The target is an ankyrin repeat protein from the Terrabacteria group, with the sequence: MIDALLDAGADIEAPGAVIASGTPLDDAVAFGQWNAARRLVERGAQTKLWHDAALGLLDHLKESFIGSTVPTPDEITKAFWCACYGGQKSTAEYLLEHDADINWIGYDKLPPLDTARRSNDCELVEWLRSRGALSAGDLG

The starting nanobody, numbered sequentially along its chain, is: QVQLQESGGGLVQAGGSLRLSCVASGRDIHGHSMVWFRQAPGKERKFVAAIGVLGAKYAESVKGRFTISRDNAKNTVHLQMNSLKPEDTAVYYCHSHDSDEDEDYWGKGTQVTVSS

Predicted starting complex, target first:
């Protein structure tokens, strides 16, 4: 998909392009295009906390916590949700250690456990349950 | 087997509204991206709107007039089309891409005709 956008993006400035309101990396991560997202990062795209979380870029994610401005609790919880969405236990674990809300009902009305199950990553799902994550049905 | 079925098309006068639906079967749609495309006669299929897990995107030509939404309980994606123009006349297709399986799923389309 992203290669097709880049190929079609000989006119990427054309009105109506899929990425008209966000960066290509924003779109790739937001729409679950993991291979495209990784290629963009390899080509030098700048990442935000939630990108790092979803893509499992733990070393880069940690850099956000050692500067003069650290992520807000809301940013940490949203990034944790995105780590679960991306199937990334390493970044999810780090963000949970920084007080992410493990049961925040997030995007698409899904808690982290439910979005984590999309990836079929049994290790992440089992870990989440061991830490108190609940499905939407159990939270309601 | 995943199947997508569009409905809600029809004939409407310019300035009117229509609401399209795309019902999925064979998997849950929540947690996945869903996209609307349209194809006018003799033209290429063009992006209209997408709803992803983290938000929605719109083609510039429909921004402010169309709204994409989903009803996870009914496994359905909707496209609310307001302030319709003759240029919106097309067959509208629902599309889903599964990045984990690298599979594309398309509906058969629903015709929208906007008369001047």
């Amino acid at each position: 998909m992203i290669d097709a956008l880049l190929d079609a993006g000989a006119d990427i400035e054309a009105p109506g392009a899929v990425i008209a309101s966000g960066t290509p990396l924003d779109d790739a991560v937001a729409f679950g295009q993991w291979n495209a997202a990784r290629r963009l990062v390899e080509r030098g795209a700048q990442t935000k906390l939630w990108h790092d979380a979803a893509l499992g870029l733990l070393d880069h994610l940690k850099e956000s916590f050692i500067g003069s401005t650290v992520p807000t609790p809301d940013e940490i919880t949203k990034a944790f949700w995105c780590a679960c969405y991306g199937g990334q236990k390493s970044t999810a674990e780090y963000l949970l250690e920084h007080d992410a809300d493990i049961n925040w009902i997030g995007y698409d009305k899904l808690p982290p456990l439910d979005t984590a199950r999309r990836s079929n990553d049994c290790e992440l799902v089992e870990w989440l349950r061991s830490r108190g994550a609940l499905s939407a049905g159990d939270l309601g | 087997q995943v199947q997508l079925q569009e409905s809600g098309g029809g004939l409407v006068q310019a300035g009117g509204s229509l609401r399209l639906s795309c019902v999925a079967s064979g998997r849950d749609i929540h947690g996945h991206s869903m996209v609307w495309f349209r194809q006018a006669p003799g033209k290429e299929r063009k992006f209209v709107a997408a709803i992803g897990v983290l938000g929605a995107k719109y083609a510039e030509s429909v921004k402010g007039r169309f709204t994409i939404s989903r009803d996870n309980a009914k496994n359905t994606v909707h496209l609310q089309m307001n302030s319709l123009k003759p240029e919106d006349t097309a067959v509208y297709y629902c599309h889903s891409h599964d990045s984990d399986e690298d599979e594309d799923y398309w509906g058969k389309g629903t015709q929208v005709t906007v008369s001047s």

All structures and binding changes described here are computational predictions, not laboratory measurements.

Once G55->A is introduced into CDR2 in the first round, the nanobody becomes a tighter binder in the prediction. Glycine only grazes target F31, whereas alanine rests against it, so the added methyl group probably supplies missing nonpolar contact. This design becomes the incumbent, the best so far, on which the next round is built.

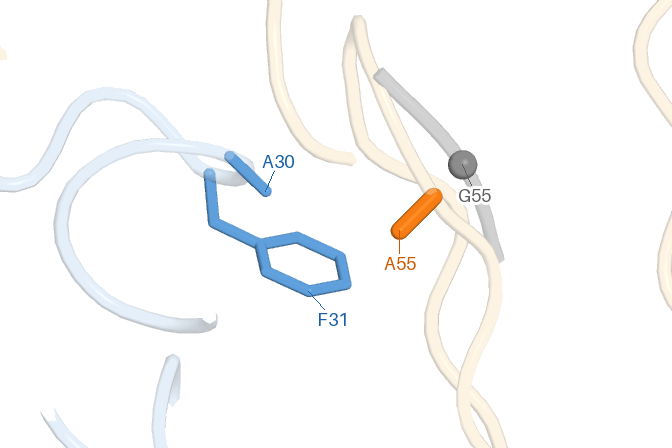
G55->A beside target A30 and F31, with the old side chain in gray, the new in orange and target residues in blue. Each close-up shows one of several predicted models, with close polar atoms joined by dashes; the text counts only contacts that most of the models share.

In round two, the predicted outcome of H32->Y in CDR1 is no real change in binding. The incumbent's histidine has no stable partner, while tyrosine lies against target R118 and hydrogen-bonds to its backbone. The pose shifts, and binder D100 gains a salt bridge to the same arginine. These additions bring no evident benefit, and the mutation is not kept.

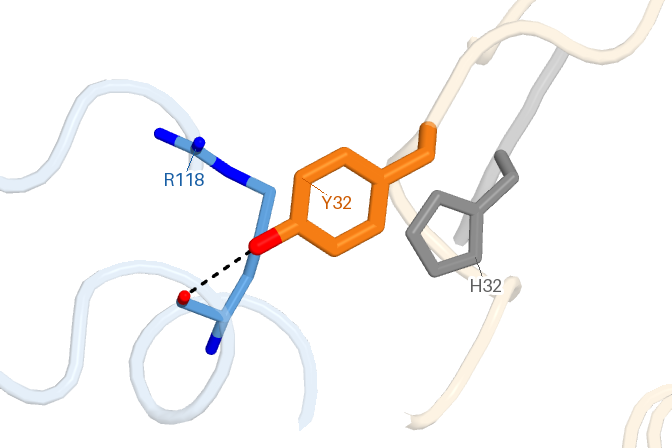
H32->Y beside target R118.

The effect of L54->V in CDR2 on computed binding, judged against the incumbent, is a reduction. Leucine sits among target A30, W50, W81 and Y107, a largely aromatic pocket. The shorter, branched valine may reach it poorly, but this variant cannot be placed reliably, so its contacts are unknown. Leucine stays.

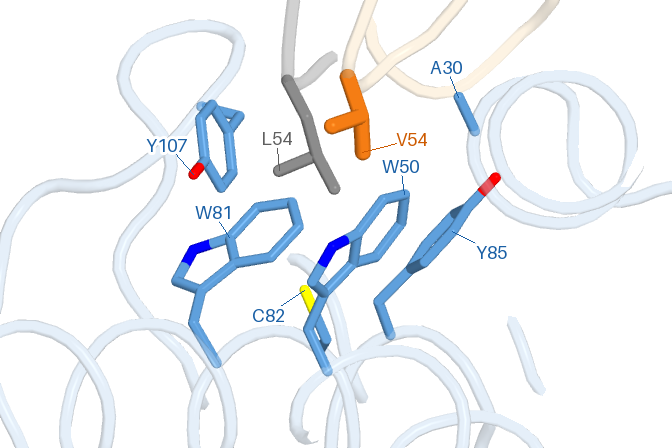
L54->V with target A30, W50, W81, C82, Y85 and Y107.

Round four pairs L54->S with Y58->H in CDR2, and the modelled hold on the target is looser. Serine keeps the backbone hydrogen bond to target A30 but loses packing against A30 and W50, and histidine gives up a faint contact with target V18. The pose moves, letting the backbone of binder A55 bond to target Y107. A small polar residue probably underfills the pocket, although the mutations are not separated. Neither is kept.

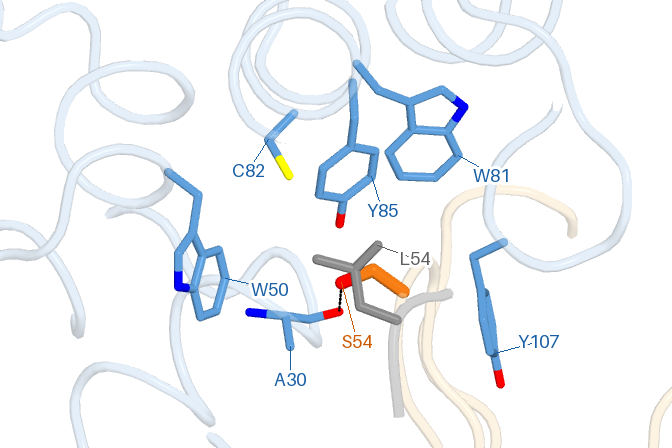
L54->S with target A30, W50, W81, C82, Y85 and Y107.

With H30->K in CDR1 and Y58->F in CDR2 in place, the nanobody is expected to bind less well. Lysine still meets target L110 but lacks the histidine's packing and hydrogen bond with target R118, while phenylalanine finds no lasting partner. Binder V53 and L54 also lose their backbone bonds to target A30. These losses could explain the decline, and the incumbent stands.

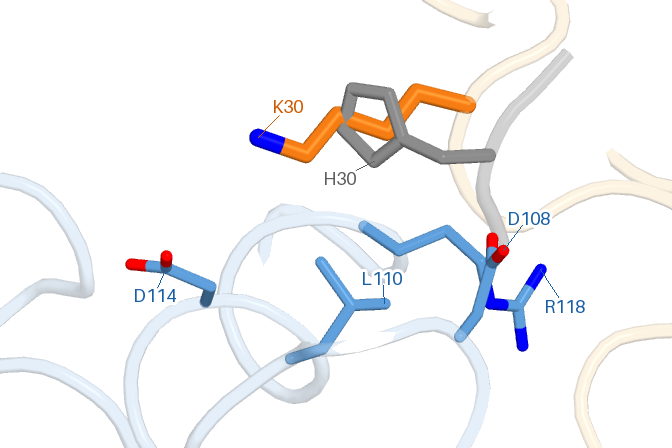
H30->K with target D108, L110, D114 and R118.

Once V53->A and L54->M enter CDR2 in round six, predicted binding tightens. In a shifted pose, alanine releases target W81 but keeps target Y85 and the backbone bond to A30. Methionine lacks leucine's backbone bond, yet touches all its pocket partners and adds target C82 and Y85. A long, flexible hydrophobic chain may fit this pocket better, perhaps helped by a smaller neighbour. Both mutations are carried forward.

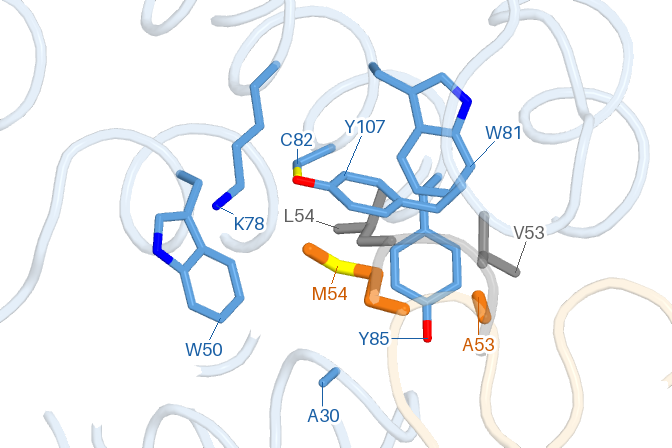
L54->M and V53->A with target A30, W50, K78, W81, C82, Y85 and Y107.

The outcome of D100->F in CDR3 is a gain in predicted binding. Aspartate makes no persistent contact, whereas phenylalanine settles against target W34, G86, R118 and S119, probably burying surface that a small charged group leaves exposed. As the pose adjusts, binder H30 gains packing and a hydrogen bond with target D108, and binder S99 bonds to target W34. F100 joins the incumbent.

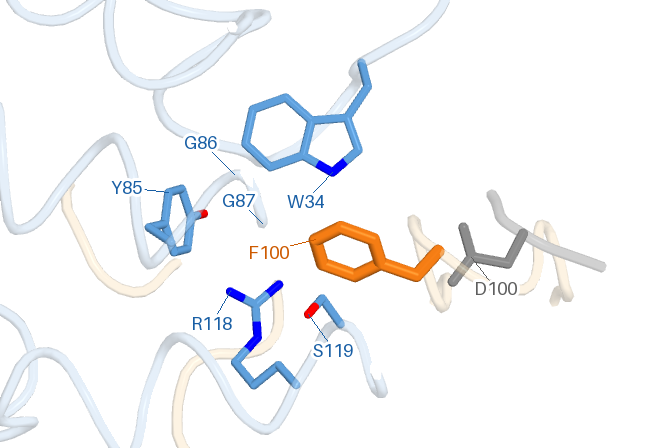
D100->F with target W34, Y85, G86, G87, R118 and S119.

In round eight, the joint effect of H97->D and E101->K in CDR3 is an improvement in computed binding. Position 97 trades packing against target M1 for a light touch on Q33, and position 101 merely brushes target N120 before and after. Binder H95 loses target M1, and binder S99 its bond to target W34. The contacts do not explain the gain, but both mutations are retained.

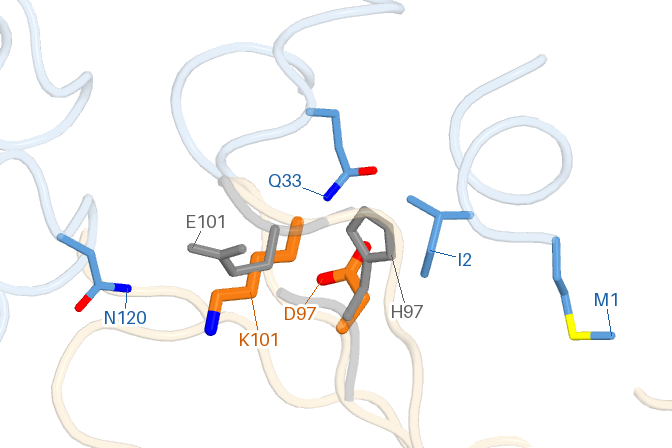
H97->D and E101->K with target M1, I2, Q33 and N120.

Round nine brings A55->V and Y58->F to CDR2, leaving the predicted hold neither tighter nor looser. Valine reaches target A30 as well as F31, but binder M54 loses target C82, so the changes may offset each other. Position 58 stays peripheral, skimming target A8 instead of V18. The incumbent is unchanged.

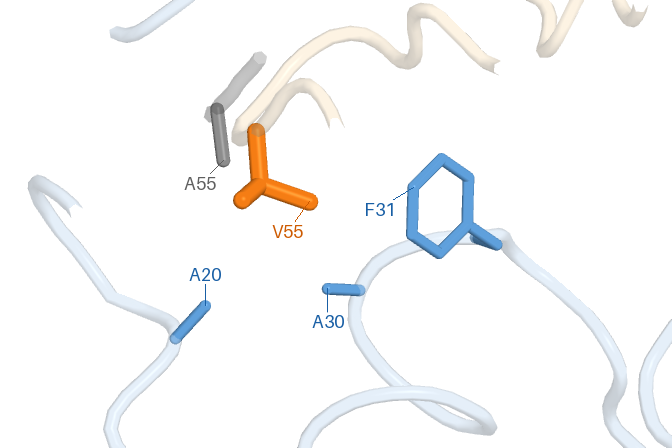
A55->V with target A20, A30 and F31.

With H30->D and H32->Y in CDR1, A56->I in CDR2 and S99->E in CDR3, the nanobody is predicted to bind better. Serine at 99 touches target G32 and W34 and bonds to R118; glutamate instead lies along target Q33 and N35 and bonds to the backbone of W34 and N35. Backbone amides at the start of a helix often suit a carboxylate, which may apply here.

Isoleucine exchanges a marginal contact with target F31 for packing against A14, and tyrosine meets target R118 more fully than histidine. Aspartate at 30 loses the hydrogen bond to target D108 and makes only glancing contacts. No single mutation can be credited, and H32->Y alone is neutral in round two. All four pass into the incumbent.

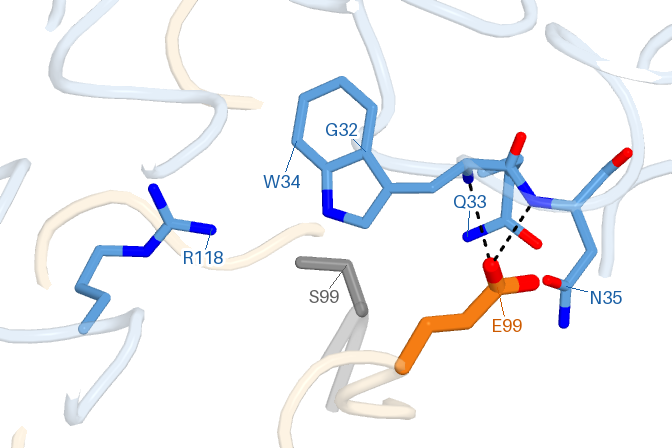
S99->E with target G32, Q33, W34, N35 and R118.

Once A55->L in CDR2 and E99->Y in CDR3 are introduced, the nanobody becomes a far weaker binder in the prediction. Leucine adds target S21 and A30 to its contact with F31, but binder M54 loses target W50. Tyrosine contacts target G32, W34 and Y85, with hydrogen bonds to the latter two, while abandoning Q33 and N35. Crowding near the pocket, loss of the carboxylate, or both may be responsible. The pair is discarded.

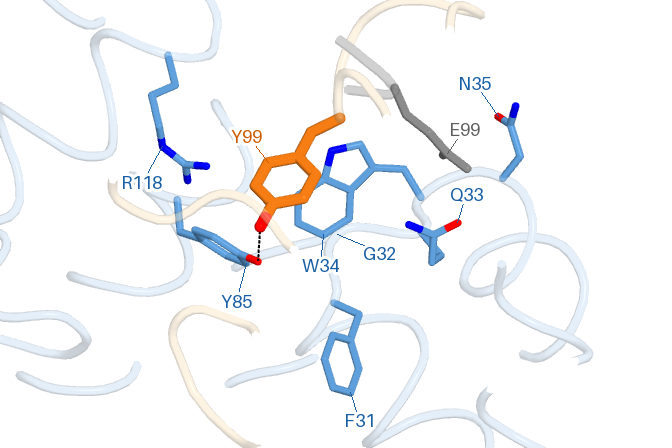
E99->Y with target F31, G32, Q33, W34, N35, Y85 and R118.

In round twelve, the outcome of G31->F in CDR1 is a large loss of predicted binding. The glycine backbone hydrogen-bonds to target D108 and R118. Phenylalanine gains contact with target D114, T115 and R118 but forfeits the bond to D108. Glycine probably permits a close approach or backbone conformation that a side chain obstructs, and it is retained.

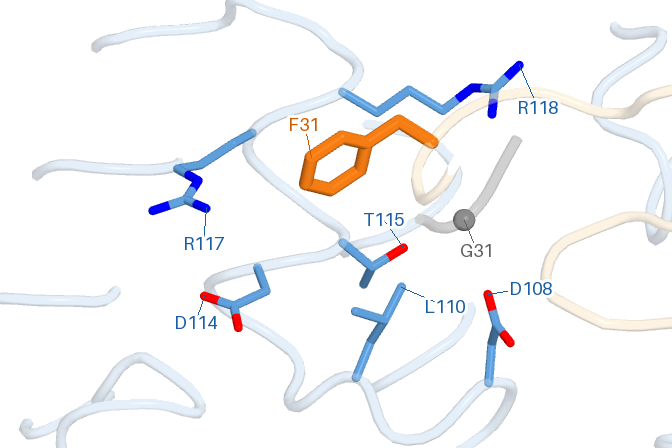
G31->F with target D108, L110, D114, T115, R117 and R118.

Judged against the incumbent, the computed effect of V35->L in CDR1 with A59->H in CDR2 is neutral. Valine rests against target M1, whereas leucine only skirts target I2 and L5, and binder S33 also loses M1. Histidine drops alanine's faint contact with target A8. Packing at the target's amino terminus thus seems dispensable, but neither mutation is adopted.

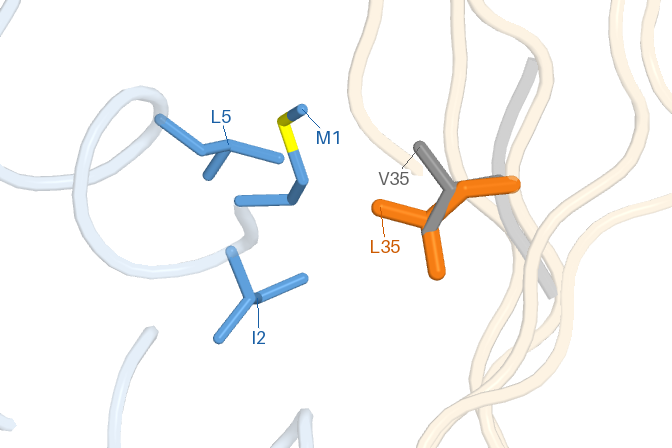
V35->L with target M1, I2 and L5.

Round fourteen combines Y32->I and S33->K in CDR1, Y58->N in CDR2 and D97->P in CDR3, and the modelled hold is much looser. Isoleucine preserves contact with target R118, and position 58 remains marginal. Lysine, however, loses target M1 and serine's hydrogen bond to the target F31 backbone, while proline loses the bond to target Q33. Target R118 now bonds to binder D30 instead of G31. The lost polar contacts are a plausible cause, though blame cannot be apportioned, and the set is rejected.

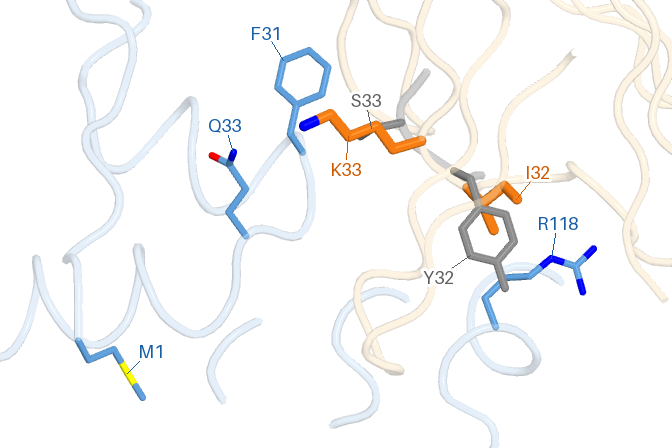
S33->K and Y32->I with target M1, F31, Q33 and R118.

With G31->V in CDR1 and A50->V in CDR2, the nanobody is expected to bind far worse. Valine at 31 keeps the backbone bond to target R118 but not to D108, which also parts from framework residues R70 and N72 of the binder. Valine at 50 adds target L5 to F31, and binder D28 and D30 form salt bridges with target R117, apparently without compensating. The pattern echoes round twelve, and the incumbent remains.

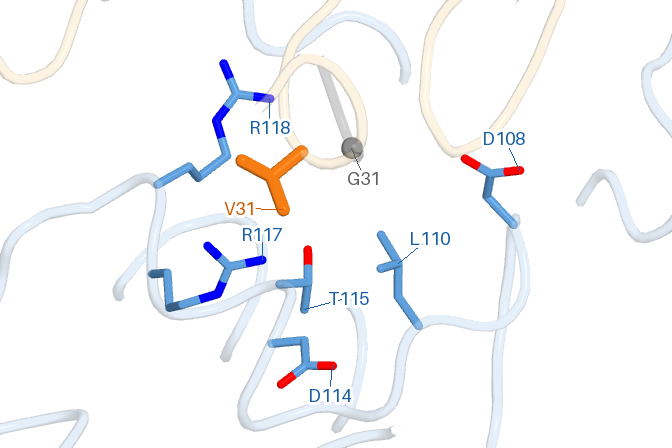
G31->V with target D108, L110, D114, T115, R117 and R118.

Once S33->I in CDR1 and E99->T in CDR3 are made, predicted binding becomes much weaker. Isoleucine still touches target M1 and F31 but has no hydroxyl to bond to the F31 backbone. Threonine reaches only target G32, losing glutamate's bonds to W34 and N35. Binder D30 again replaces G31 in bonding to target R118. Both mutations remove bonds to the target backbone, so either could be costly, and neither is kept.

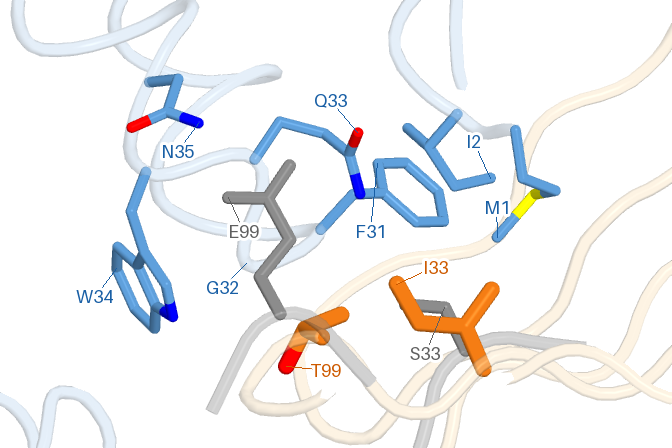
E99->T and S33->I with target M1, I2, F31, G32, Q33, W34 and N35.

The outcome of S33->F in CDR1 with H95->R, E99->D and F100->R in CDR3 is a steep loss of computed binding. Position 33 again loses its bond to target F31, and position 95 leaves target M1. Arginine at 100 keeps target W34 and bonds to the G86 backbone but no longer covers R118 or S119. Aspartate preserves glutamate's hydrogen bonds, hinting that the damage lies elsewhere. Binder F37 and F47 also lift away from target A4. The incumbent is kept.

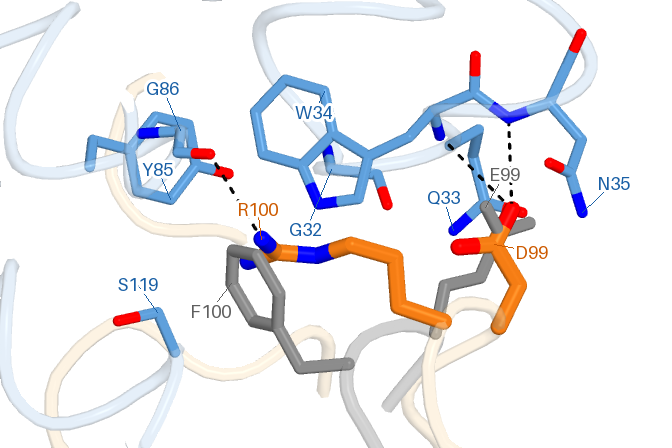
F100->R and E99->D with target G32, Q33, W34, N35, Y85, G86 and S119.

The effect of G31->V in CDR1 with K101->R in CDR3 is a large reduction in predicted binding. Arginine meets target N120 more closely than lysine and bonds to the target R118 backbone. Valine once more loses the backbone bond to target D108, and binder R70 stops packing against that residue. Since every replacement of G31 fares badly, valine is the likelier cause. Both mutations are dropped.

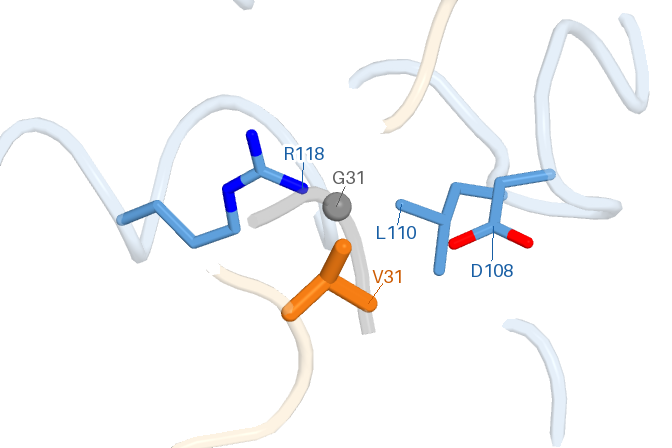
G31->V with target D108, L110 and R118.

The best design overall is the incumbent from round ten, predicted to bind far better than the start and modelled with a confident interface. It carries H30->D, H32->Y, V53->A, L54->M, G55->A, A56->I, H97->D, S99->E, D100->F and E101->K, giving: QVQLQESGGGLVQAGGSLRLSCVASGRDIDGYSMVWFRQAPGKERKFVAAIGAMAIKYAESVKGRFTISRDNAKNTVHLQMNSLKPEDTAVYYCHSDDEFKDEDYWGKGTQVTVSS

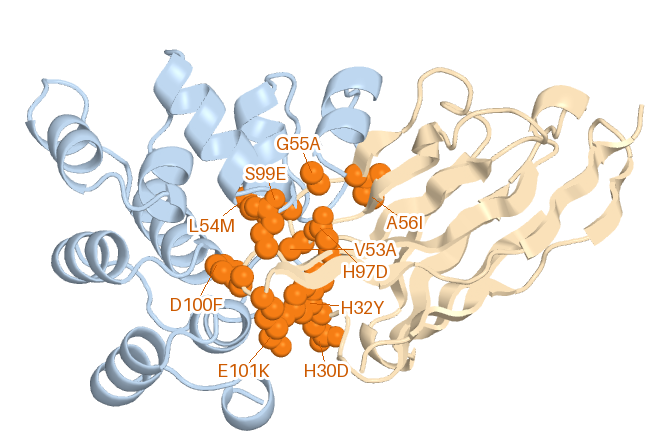
The whole final complex, with the target in pale blue, the binder in pale orange and side chains that differ from the start as orange spheres.

Against this target, the predictions favor hydrophobic anchors of suitable size. On the binder, these are a long, flexible residue at 54 for the target pocket of W50, W81, Y85 and Y107, phenylalanine at 100 beside target W34, and alanine at 55 against target F31. The last two are supported by single mutations, whereas methionine at 54 is tested only alongside alanine at 53.

Around these anchors, the predictions favor closely fitted polar contacts: glycine at 31 bonding to target D108 and R118, serine at 33 to the target F31 backbone, and glutamate at 99 to the backbone of target W34 and N35. Binder K57 pairs with target D27, and binder R70 and N72 hold target D108, although these positions are never mutated. Positions 35, 58 and 59 appear to offer little. The changes to avoid are a side chain at 31, a short residue at 54 and, on the evidence of combined mutations, bulk at 33 or removal of the carboxylate at 99. Added contact alone is a poor guide to predicted binding, especially when it displaces a backbone hydrogen bond at 31, 33 or 99.